# Minibinder variants against the copper chaperone PCu(A)C

PCu(A)C is a bacterial copper chaperone that helps supply copper to respiratory oxidases. The site considered here combines a group of methionine-rich strands with loops made largely of glycine, alanine and proline, and it includes a few basic side chains.

Target sequence: MKNITRRLSYLVMLFALSGGLANAQGVKAGDIVITQAWSRATPAGAKVAGGYLTIENKGTAPDRLISGSGDIAGKLEIHEMAMNNGVMTMRALDKGLSIEPGKTVKLAPGGNHLMLMDLKQPFKEGDKVPVTLQFEKAGKVTLSLDVQSVGAKGPAGADKK

The starting design was a 63-residue minibinder with an N-terminal loop, a short strand and two helices.

Starting binder sequence: ENYMPEPTMTEKEARKDAKKFFKILQKIKKGKKLSKEEKKLVKKLYANPDMLQPFIDELDKEQ

Modelled complex:
Amino acid sequence: MKNITRRLSYLVMLFALSGGLANAQGVKAGDIVITQAWSRATPAGAKVAGGYLTIENKGTAPDRLISGSGDIAGKLEIHEMAMNNGVMTMRALDKGLSIEPGKTVKLAPGGNHLMLMDLKQPFKEGDKVPVTLQFEKAGKVTLSLDVQSVGAKGPAGADKK
Amino acid sequence: ENYMPEPTMTEKEARKDAKKFFKILQKIKKGKKLSKEEKKLVKKLYANPDMLQPFIDELDKEQ
């Protein structure tokens, strides 16, 4: 009788632990791991928002982020920003973004980033904005951007340093 | 016609626009509502938010 009770207690504890760990570890699809997904609250009048995240390829073959979407936006593009001779250019990555095996690529303000366009509603601090990213090998990955303050420079906790 | 495929701006233009946008950000931080004209300016300046961000960061440090 006591041995049966102890087995049930362990099973309940294991289920609770598994749920918590899945939420803390980011989003996985095949060999792709995505972490630190965030955006900024949009100032009144804004029709676009940036999306930022970290992509790790834990596999042995290259992958490529091809495209993305989110119901809150009419369009989602993958952009790069470059400066040449005092001129800044922002361009859509028509061939997508390559993630080499074992490498980590960071999408951050002022660099490579997601651009959510034709927003159907503003982003408010504390919102979670669902997006779906399409990888060439890993397939579709659905995740949420954690919306930080207007003018935030990083994901949750970055402003507390 | 020789257009670039993506938006461009000079560093000088970006710094000028960042100053305008920084003033709006300070107003938002104070909890104040934006006027209709300020919202129109946000729409224009925030079309490419990541182009302005490095210069906004410089201005923020100079506070």
């Amino acid at each position: 009788m006591k041995n049966i009770t102890r087995r049930l207690s362990y099973l309940v504890m294991l289920f609770a632990l598994s749920g918590g760990l899945a939420n803390a570890q980011g989003v996985k699809a095949g060999d792709i791991v995505i972490t630190q997904a965030w955006s900024r609250a949009t100032p009144a009048g804004a029709k676009v928002a940036g999306g930022y995240l970290t992509i790790e390829n834990k596999g042995t073959a290259p992958d490529r982020l091809i495209s993305g979407s989110g119901d809150i936006a009419g369009k989602l593009e993958i952009h790069e920003m470059a400066m040449n001779n005092g001129v800044m250019t922002m361009r859509a990555l028509d061939k997508g973004l390559s993630i080499e095996p074992g490498k980590t690529v960071k999408l951050a303000p002022g660099g490579n980033h997601l651009m959510l366009m034709d927003l159907k509603q503003p982003f408010k601090e504390g919102d979670k904005v669902p997006v779906t990213l399409q990888f060439e090998k890993a397939g579709k990955v659905t995740l949420s951007l954690d919306v930080q303050s207007v003018g935030a420079k990083g994901p949750a906790g970055a402003d507390k340093k | 016609e020789n257009y670039m495929p993506e938006p461009t701006m000079t560093e000088k233009e970006a710094r000028k626009d960042a100053k305008k946008f920084f003033k709006i950000l300070q107003k938002i931080k104070k909890g104040k509502k934006l006027s209709k004209e300020e919202k129109k300016l946000v729409k224009k300046l925030y079309a490419n938010p990541d182009m302005l961000q490095p210069f906004i960061d410089e201005l923020d440090k100079e506070q």

All structures and effects on binding described here were computed, and none has been tested by experiment. Each step introduced one or more mutations into the best binder so far, called the reference, and compared the variant with it.

## The helices and the target's nonpolar surface

Step 1 made Ala14Leu in the first helix, where the alanine only grazed target Met88. In predicted binding, the reference held a large advantage over the variant, and the mutation was dropped. The variant could not be placed on the target with confidence, so there were no new contacts to explain the loss. The larger side chain may have been hard to accommodate in this particular sequence.

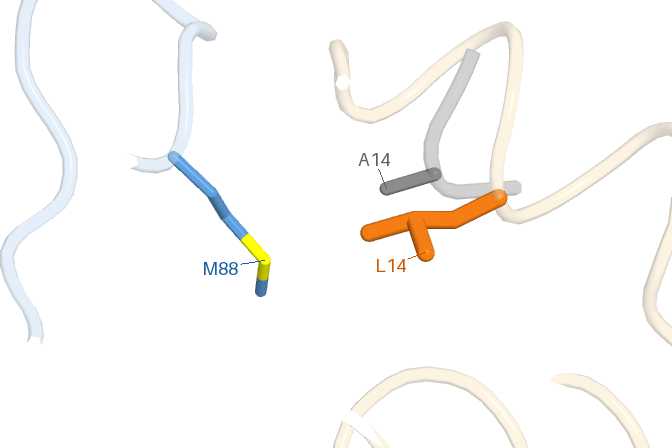
Ala14Leu beside target Met88, with the old side chain in gray, the new one in orange and the target in blue. Each close-up shows one of several predicted models, with close polar atoms joined by dashes; the text goes by what most predictions agree on, which may be fewer bonds.

Step 2 made Val42Phe/Lys43Val in the second helix. Binder Val42 had rested against target Pro43, Gly45 and Ala46, and binder Lys43 against target Lys47. According to the model, the pair probably raised affinity by a large margin, and the variant became the reference.

Both new side chains met target Pro43, and the phenylalanine also reached target Val150. Binder Tyr46 gained a hydrogen bond to the backbone of target Ala41, while binder Phe21 and Ile28 left target Pro43. An aromatic ring spanning two nonpolar loop residues could account for the gain, as could the removal of a lysine from beside another lysine. Neither mutation was tested alone.

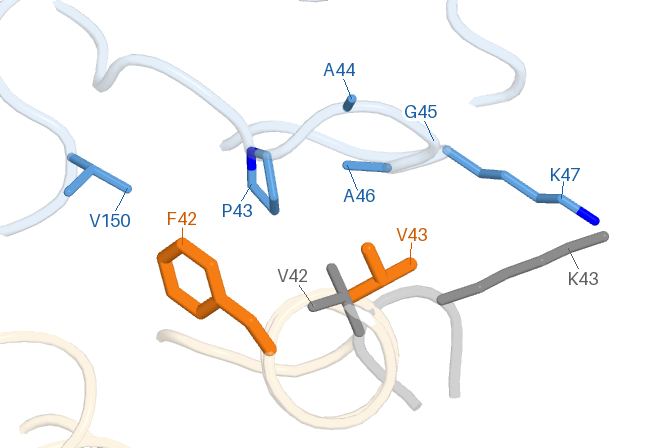
Val42Phe/Lys43Val with the target loop from Pro43 to Lys47 and target Val150.

## The N-terminal loop and strand

Step 3 made Pro7Trp. This loop proline had lain against target Met90 and shared a backbone hydrogen bond with it. The mutation was predicted to be beneficial for binding and was carried forward. Tryptophan kept both interactions, and elsewhere binder Pro54 settled against target Met88 and binder Asp60 against target Lys153. The broad indole ring may have covered the methionine better, although the local contacts showed no clear cause.

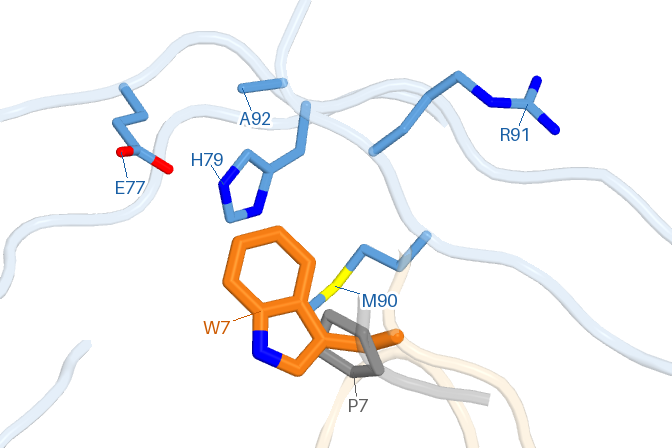
Pro7Trp among target Glu77, His79, Met90, Arg91 and Ala92.

Step 4 made Met4Leu/Glu6Tyr in the same loop. Binder Met4 had been in marginal contact with target Asp94, and binder Glu6 had leaned on target Arg91. In the model, the variant engaged the target about as strongly as the reference, which was retained. The leucine met target Ala92, the tyrosine stayed on target Arg91, and binder Trp7 picked up target His79. These contacts apparently offered little over the ones they replaced.

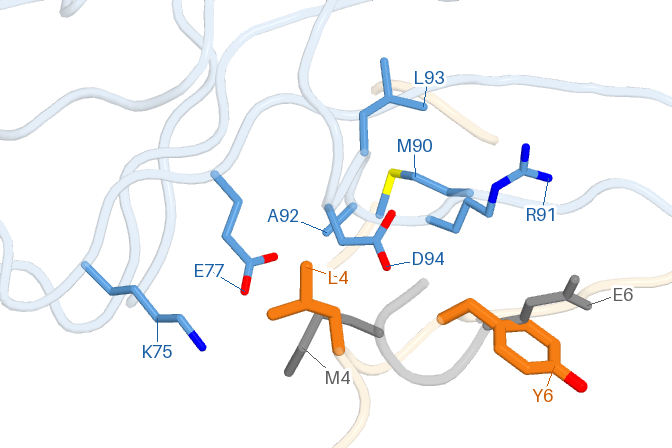
Met4Leu/Glu6Tyr near target Arg91, Ala92 and Asp94.

Step 5 made Thr8Glu in the binder's strand, where the threonine sat against target Thr89. The comparison of predicted binding came out roughly tied, so threonine stayed. The glutamate touched target Val87 as well as Thr89, but it formed no salt bridge, which may be why the added charge brought no benefit.

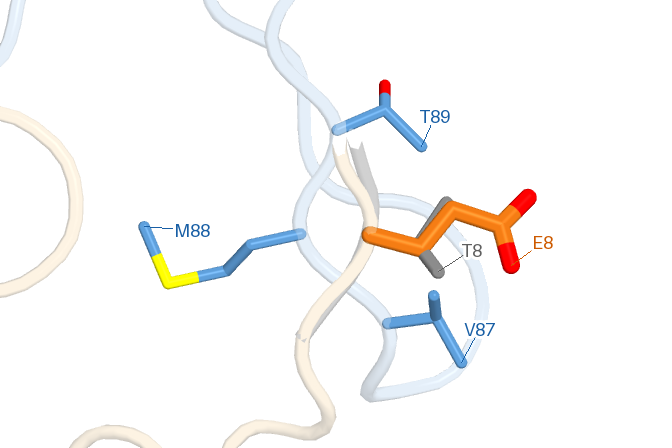
Thr8Glu alongside target Val87, Met88 and Thr89.

## The second helix around target Arg40 and Pro43

Step 6 made Gln53Arg in the second helix. The glutamine had formed a hydrogen bond with target Arg40 and rested on target Pro109 and Gly110. The model indicated that the mutation probably lowered affinity, and it was not kept. The arginine still touched target Pro109, but it lay against target Arg40 without the hydrogen bond. A neutral amide can accept a hydrogen bond from arginine, whereas a second positive charge is repelled, and that exchange likely explains the loss.

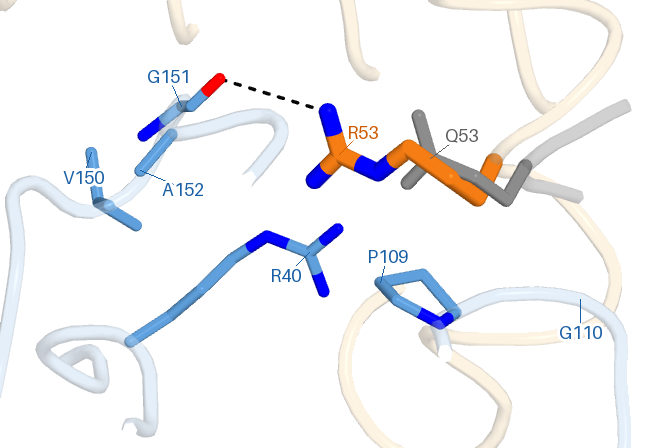
Gln53Arg with target Arg40, Pro109 and Gly110.

Step 7 made Pro49Ser, at a second-helix position that only brushed target Arg40 in the reference. The computed effect on binding was beneficial, and this variant became the reference. Serine made equally little contact with the arginine. Nearby, however, binder Tyr46 gained a hydrogen bond to the backbone of target Arg40 and packed against target Ala41, and farther away binder Trp7 reached target His79. The benefit was probably indirect: proline constrains the backbone and lacks an amide hydrogen, so replacing it may have let the helix sit better.

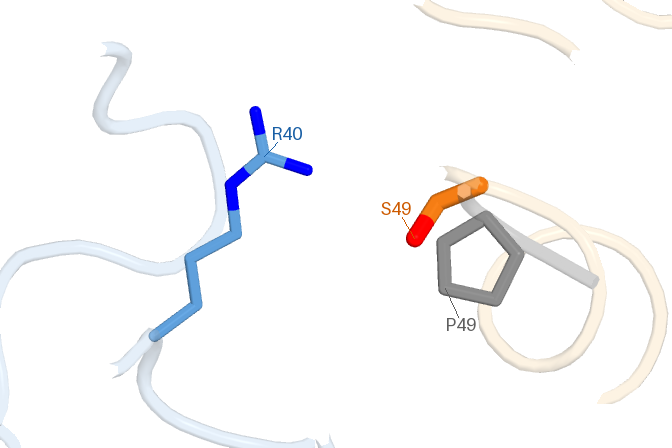
Pro49Ser next to target Arg40.

Step 8 made Met4Asn/Glu6Asp/Tyr46Trp/Gln53Ile. In the binder's loop, Met4 had touched target Asp94, and Glu6 had touched target Thr89 and Arg91. In its second helix, Tyr46 had hydrogen-bonded to the backbone of target Arg40 and Ala41 while lying among target Thr42, Pro43, Ala46 and Val150. Binder Gln53 still held its hydrogen bond to target Arg40. The variant was predicted to engage the target less strongly than the reference did and was set aside.

Neither new loop residue kept a stable contact. The tryptophan spread over more of the target but hydrogen-bonded to the backbone of target Val48 instead, and the isoleucine touched only target Pro109. Lost loop packing and lost hydrogen bonds to target Arg40 were both plausible causes, and this step could not separate them.

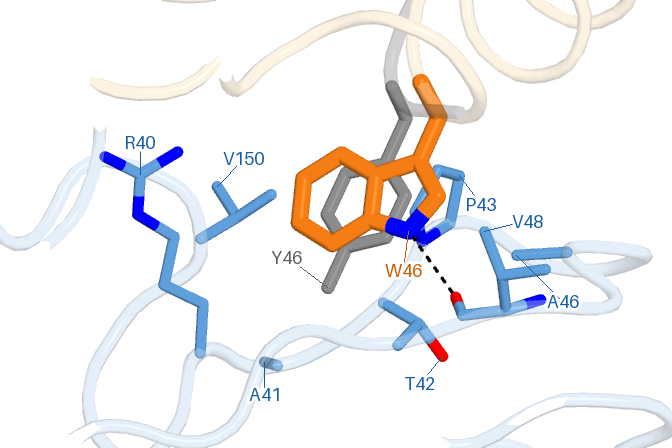
Tyr46Trp among target Arg40, Ala41, Thr42, Pro43, Ala46, Val48 and Val150.

Step 9 made Gln53Leu alone, again replacing the glutamine that bonded to target Arg40 and lay on target Pro109 and Gly110. On predicted binding, the advantage went to the reference, and glutamine stayed. The leucine packed against target Arg40 and Pro109, while binder Ser49 and Asp50 took up polar contacts with that arginine, apparently without making up the difference. Arginine, isoleucine and leucine at binder position 53 had each given up the hydrogen bond, which suggested that the amide was what mattered there.

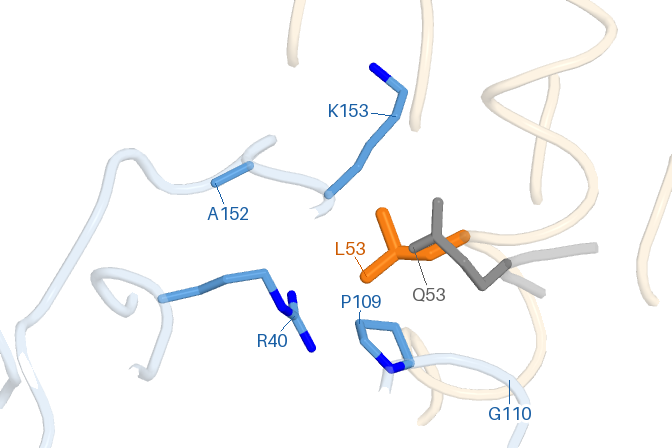
Gln53Leu near target Arg40, Pro109, Gly110 and Lys153.

Step 10 made Pro54Ala at the next helix position, where the proline skimmed target Gly110. The mutation was predicted to be neutral for binding and was not carried forward. The alanine had no lasting contact with the target. Removing a helical proline was therefore no general route to improvement, and this position seemed to contribute little.

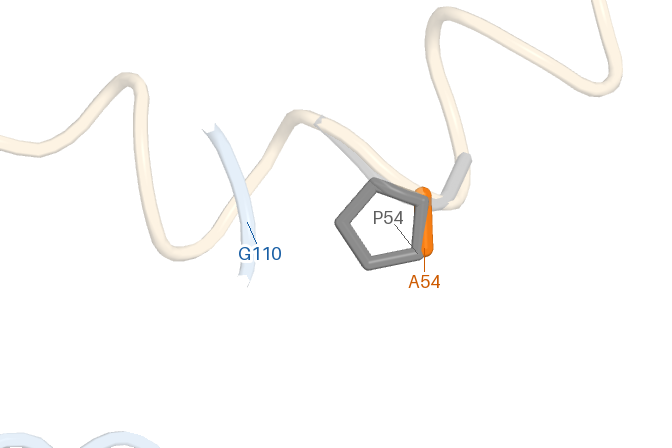
Pro54Ala beside target Gly110.

Step 11 made Val43Arg, replacing the second-helix valine that rested on target Pro43. The modelled variant bound about as strongly as the reference, which stayed in place. The arginine lay against target Gly45 instead, and binder Tyr46 lost its contact with target Ala46. Tolerance of a long, positive side chain here hinted that the phenylalanine had mattered more than the valine in step 2, without proving it.

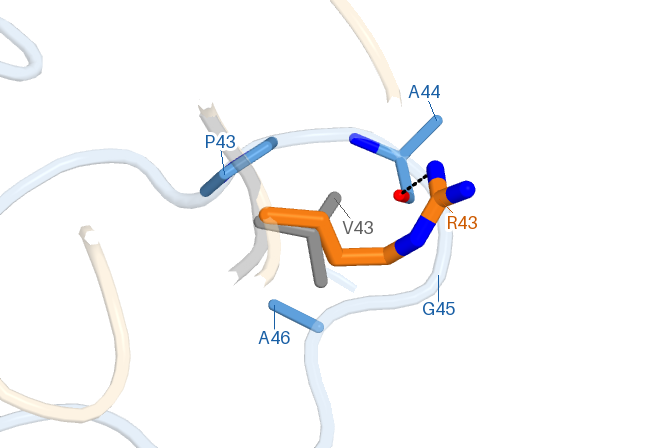
Val43Arg by target Pro43, Ala44, Gly45 and Ala46.

## The methionine-rich strands and their neighbours

Step 12 made Thr8Glu again, now in a binder carrying Ser49, with the threonine still against target Thr89. Predicted binding was about level between variant and reference, and the reference was unchanged. The glutamate took over the contact with target Thr89, while binder Glu6 lost its own. Either side chain seemed able to serve at this strand position.

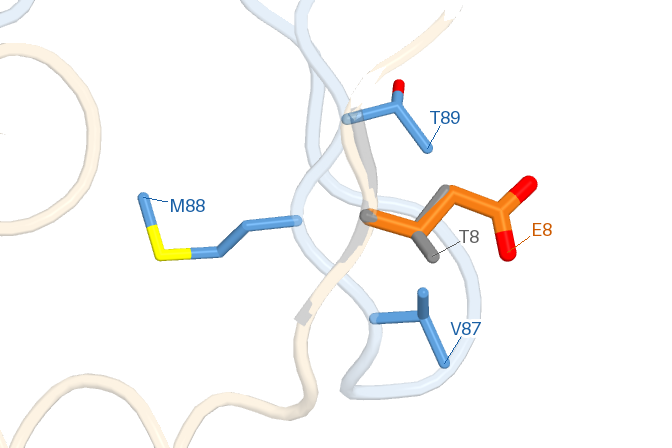
Thr8Glu with the target strand from Val87 to Thr89.

Step 13 made Glu6Lys/Trp7Pro/Thr8Glu/Ala14Leu across the loop, strand and first helix. Binder Glu6 had touched target Thr89 and Arg91, and binder Trp7 had covered target His79, Met90 and Met117. Binder Thr8 had sat on target Thr89, and binder Ala14 had scarcely reached target Met88. According to the model, the combination probably raised affinity, and all four mutations entered the reference.

The leucine packed against target Met88, and the glutamate against target Val87 and Thr89. The restored proline kept the backbone hydrogen bond to target Met90, a residue the lysine only grazed. Binder Met4 and Pro5 moved onto target Val48, with Pro5 also meeting target Met90, while binder Phe55 left target Met88. A repositioned loop and a new partner for target Met88 may have worked together, but no single mutation could be credited. Ala14Leu had been strongly unfavorable in step 1, so its predicted effect evidently depended on the rest of the binder.

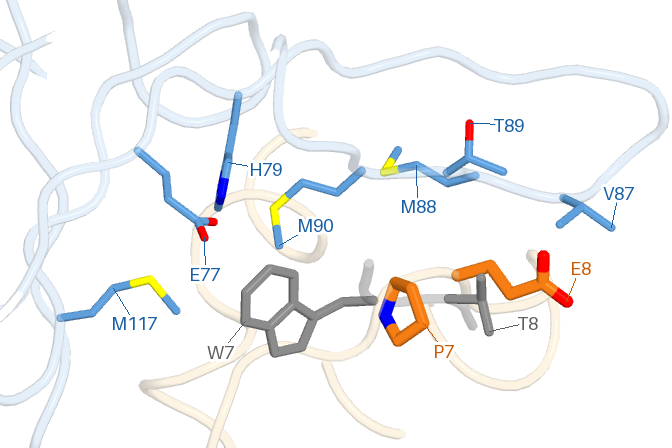
Trp7Pro and Thr8Glu with target His79, Val87, Thr89, Met90 and Met117.

Step 14 made Met4Val/Lys6Leu/Leu14Phe/Asp50Thr. Binder Met4 had rested on target Val48, binder Lys6 had brushed target Met90, and binder Leu14 had lain against target Met88. In the second helix, Asp50 had packed against target Tyr52 and His113, hydrogen-bonding to that tyrosine and, backbone to backbone, to target Gly110. The model suggested that the set probably lowered affinity sharply, and it was discarded.

The valine and leucine made backbone hydrogen bonds with target Ala92 and Met90, respectively, while binder Pro5 lost its hold on target Val48, Met90 and Met115. The phenylalanine stayed on target Met88, and the threonine preserved the aspartate's hydrogen bonds. Displacement of the loop, extra bulk at binder position 14 or loss of the charge at binder position 50 could each have contributed.

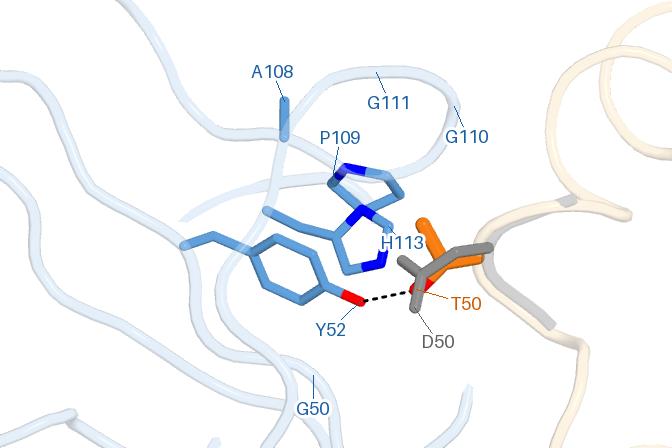
Asp50Thr among target Tyr52, Pro109, Gly110 and His113.

Step 15 made Pro7Asn, at the loop residue whose backbone bonded to target Met90. The expected effect on binding was neutral, and proline remained. Asparagine made the same hydrogen bond. With the contact running through the main chain, the side chain probably mattered little in this arrangement of the loop.

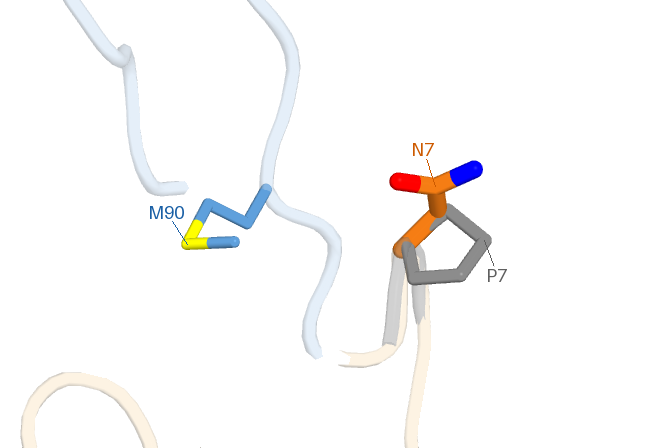
Pro7Asn next to target Met90.

Step 16 made Glu11Leu in the first helix, where the glutamate touched target Gly86 and shared a backbone hydrogen bond with it. The variant was computed to engage the target about as strongly as the reference did and was not adopted. The leucine kept both interactions and added target Met83, which binder Phe55 lost. One nonpolar contact may simply have replaced another.

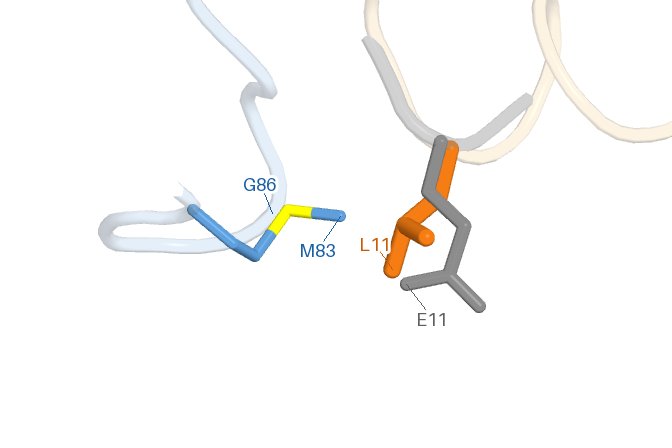
Glu11Leu near target Met83 and Gly86.

## The second helix and the target's loops

Step 17 made Asp60Glu near the end of the second helix, where the aspartate formed a salt bridge with target Lys153. Against the reference, predicted binding was essentially a tie, and aspartate was retained. Glutamate formed the same salt bridge, probably because a flexible lysine can reach a carboxylate on a side chain of either length.

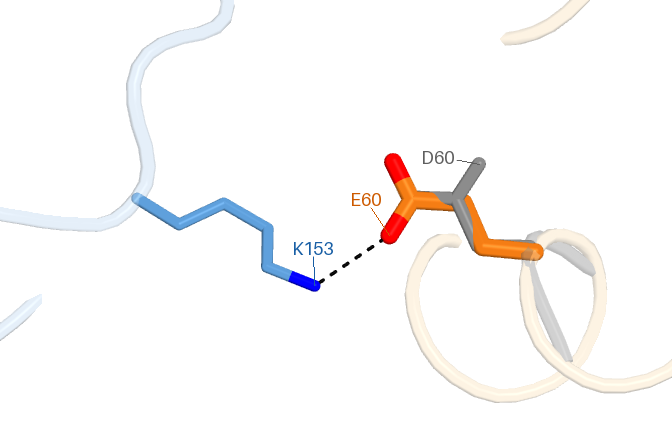
Asp60Glu with target Lys153.

Step 18 made Tyr46Asp. The tyrosine had hydrogen-bonded to the backbone of target Ala41 and nestled against target Thr42, Pro43, Ala46 and Val150. By the model's estimate, the mutation probably left affinity about the same, and the reference stood. The aspartate touched only target Pro43, and binder Ile28 and Phe55 also lost contacts. The contacts did not explain why so much packing could be given up at no evident cost.

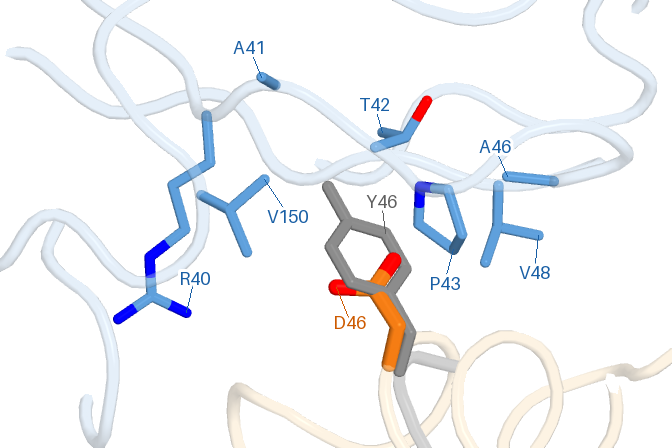
Tyr46Asp among target Ala41, Thr42, Pro43, Ala46 and Val150.

## The strand pairing at target Met88

Step 19 made Met9Trp in the binder's strand, where the methionine shared a backbone hydrogen bond with target Met88. The mutation was predicted to be detrimental to binding and was not kept. Tryptophan preserved the hydrogen bond but added no contact, and binder Phe55 came off target Met83. That same loss had accompanied neutral mutations, so it was a weak explanation. The bulky ring may instead have fitted poorly beside the paired strands.

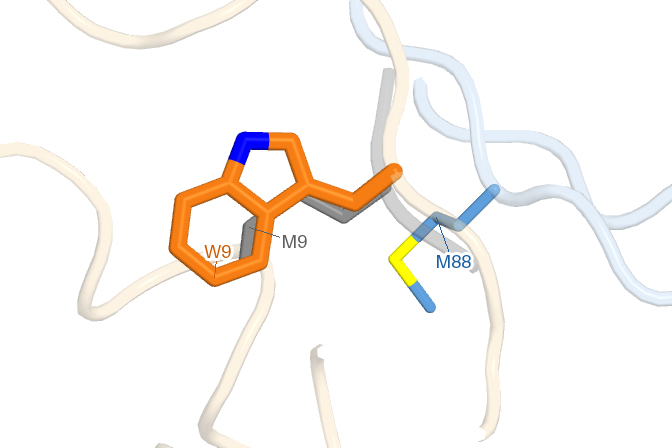
Met9Trp beside target Met88.

## The interface as a whole

The best design of the series was the variant from step 13. It differed from the start by Glu6Lys/Thr8Glu/Ala14Leu/Val42Phe/Lys43Val/Pro49Ser, with position 7 back to proline. Its predicted binding was far better than that of the starting design, and its interface was modelled with confidence.

Final binder sequence: ENYMPKPEMTEKELRKDAKKFFKILQKIKKGKKLSKEEKKLFVKLYANSDMLQPFIDELDKEQ

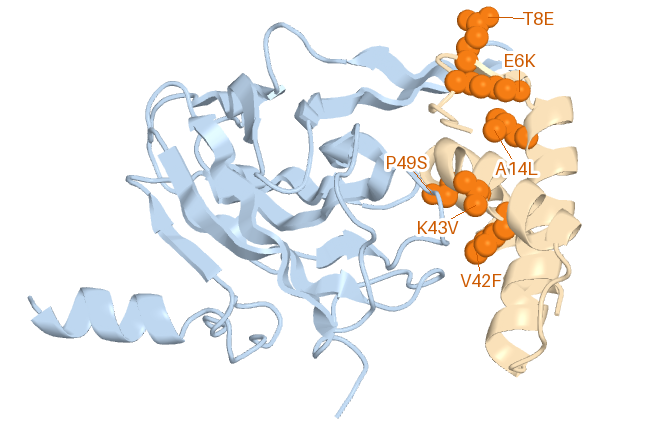
The final complex, with the target in pale blue, the binder in pale orange and the side chains that differ from the start as orange spheres.

Along the methionine-rich strands, the predictions favored backbone pairing supported by nonpolar packing. Binder positions 7, 9 and 11 bonded to the backbone of target Met90, Met88 and Gly86, while binder Pro5, Leu14, Met51 and Phe55 covered the methionines of the site. Binder positions 7, 8 and 11 accepted quite different side chains. Methionine was preferred to tryptophan at position 9, and leucine at position 14 fared well only alongside other mutations.

On the binder's second helix, the predictions favored Phe42 together with Val43, with the aromatic ring spanning target Pro43 and Val150, although arginine was also tolerated at position 43. They preferred serine to proline at position 49, and glutamine at position 53 as a hydrogen-bond partner for target Arg40. Acidic residues at binder positions 57 and 60 paired with target Lys153, and either acid served at 60. Binder Asp50 bonded to target Tyr52 but was never varied alone, while binder Tyr46 was replaceable despite its extensive packing.

The predictions argued against a positive or purely nonpolar side chain at binder position 53 and against tryptophan at position 9. They also disfavored the combined mutations that stripped packing contacts from the binder's N-terminal loop.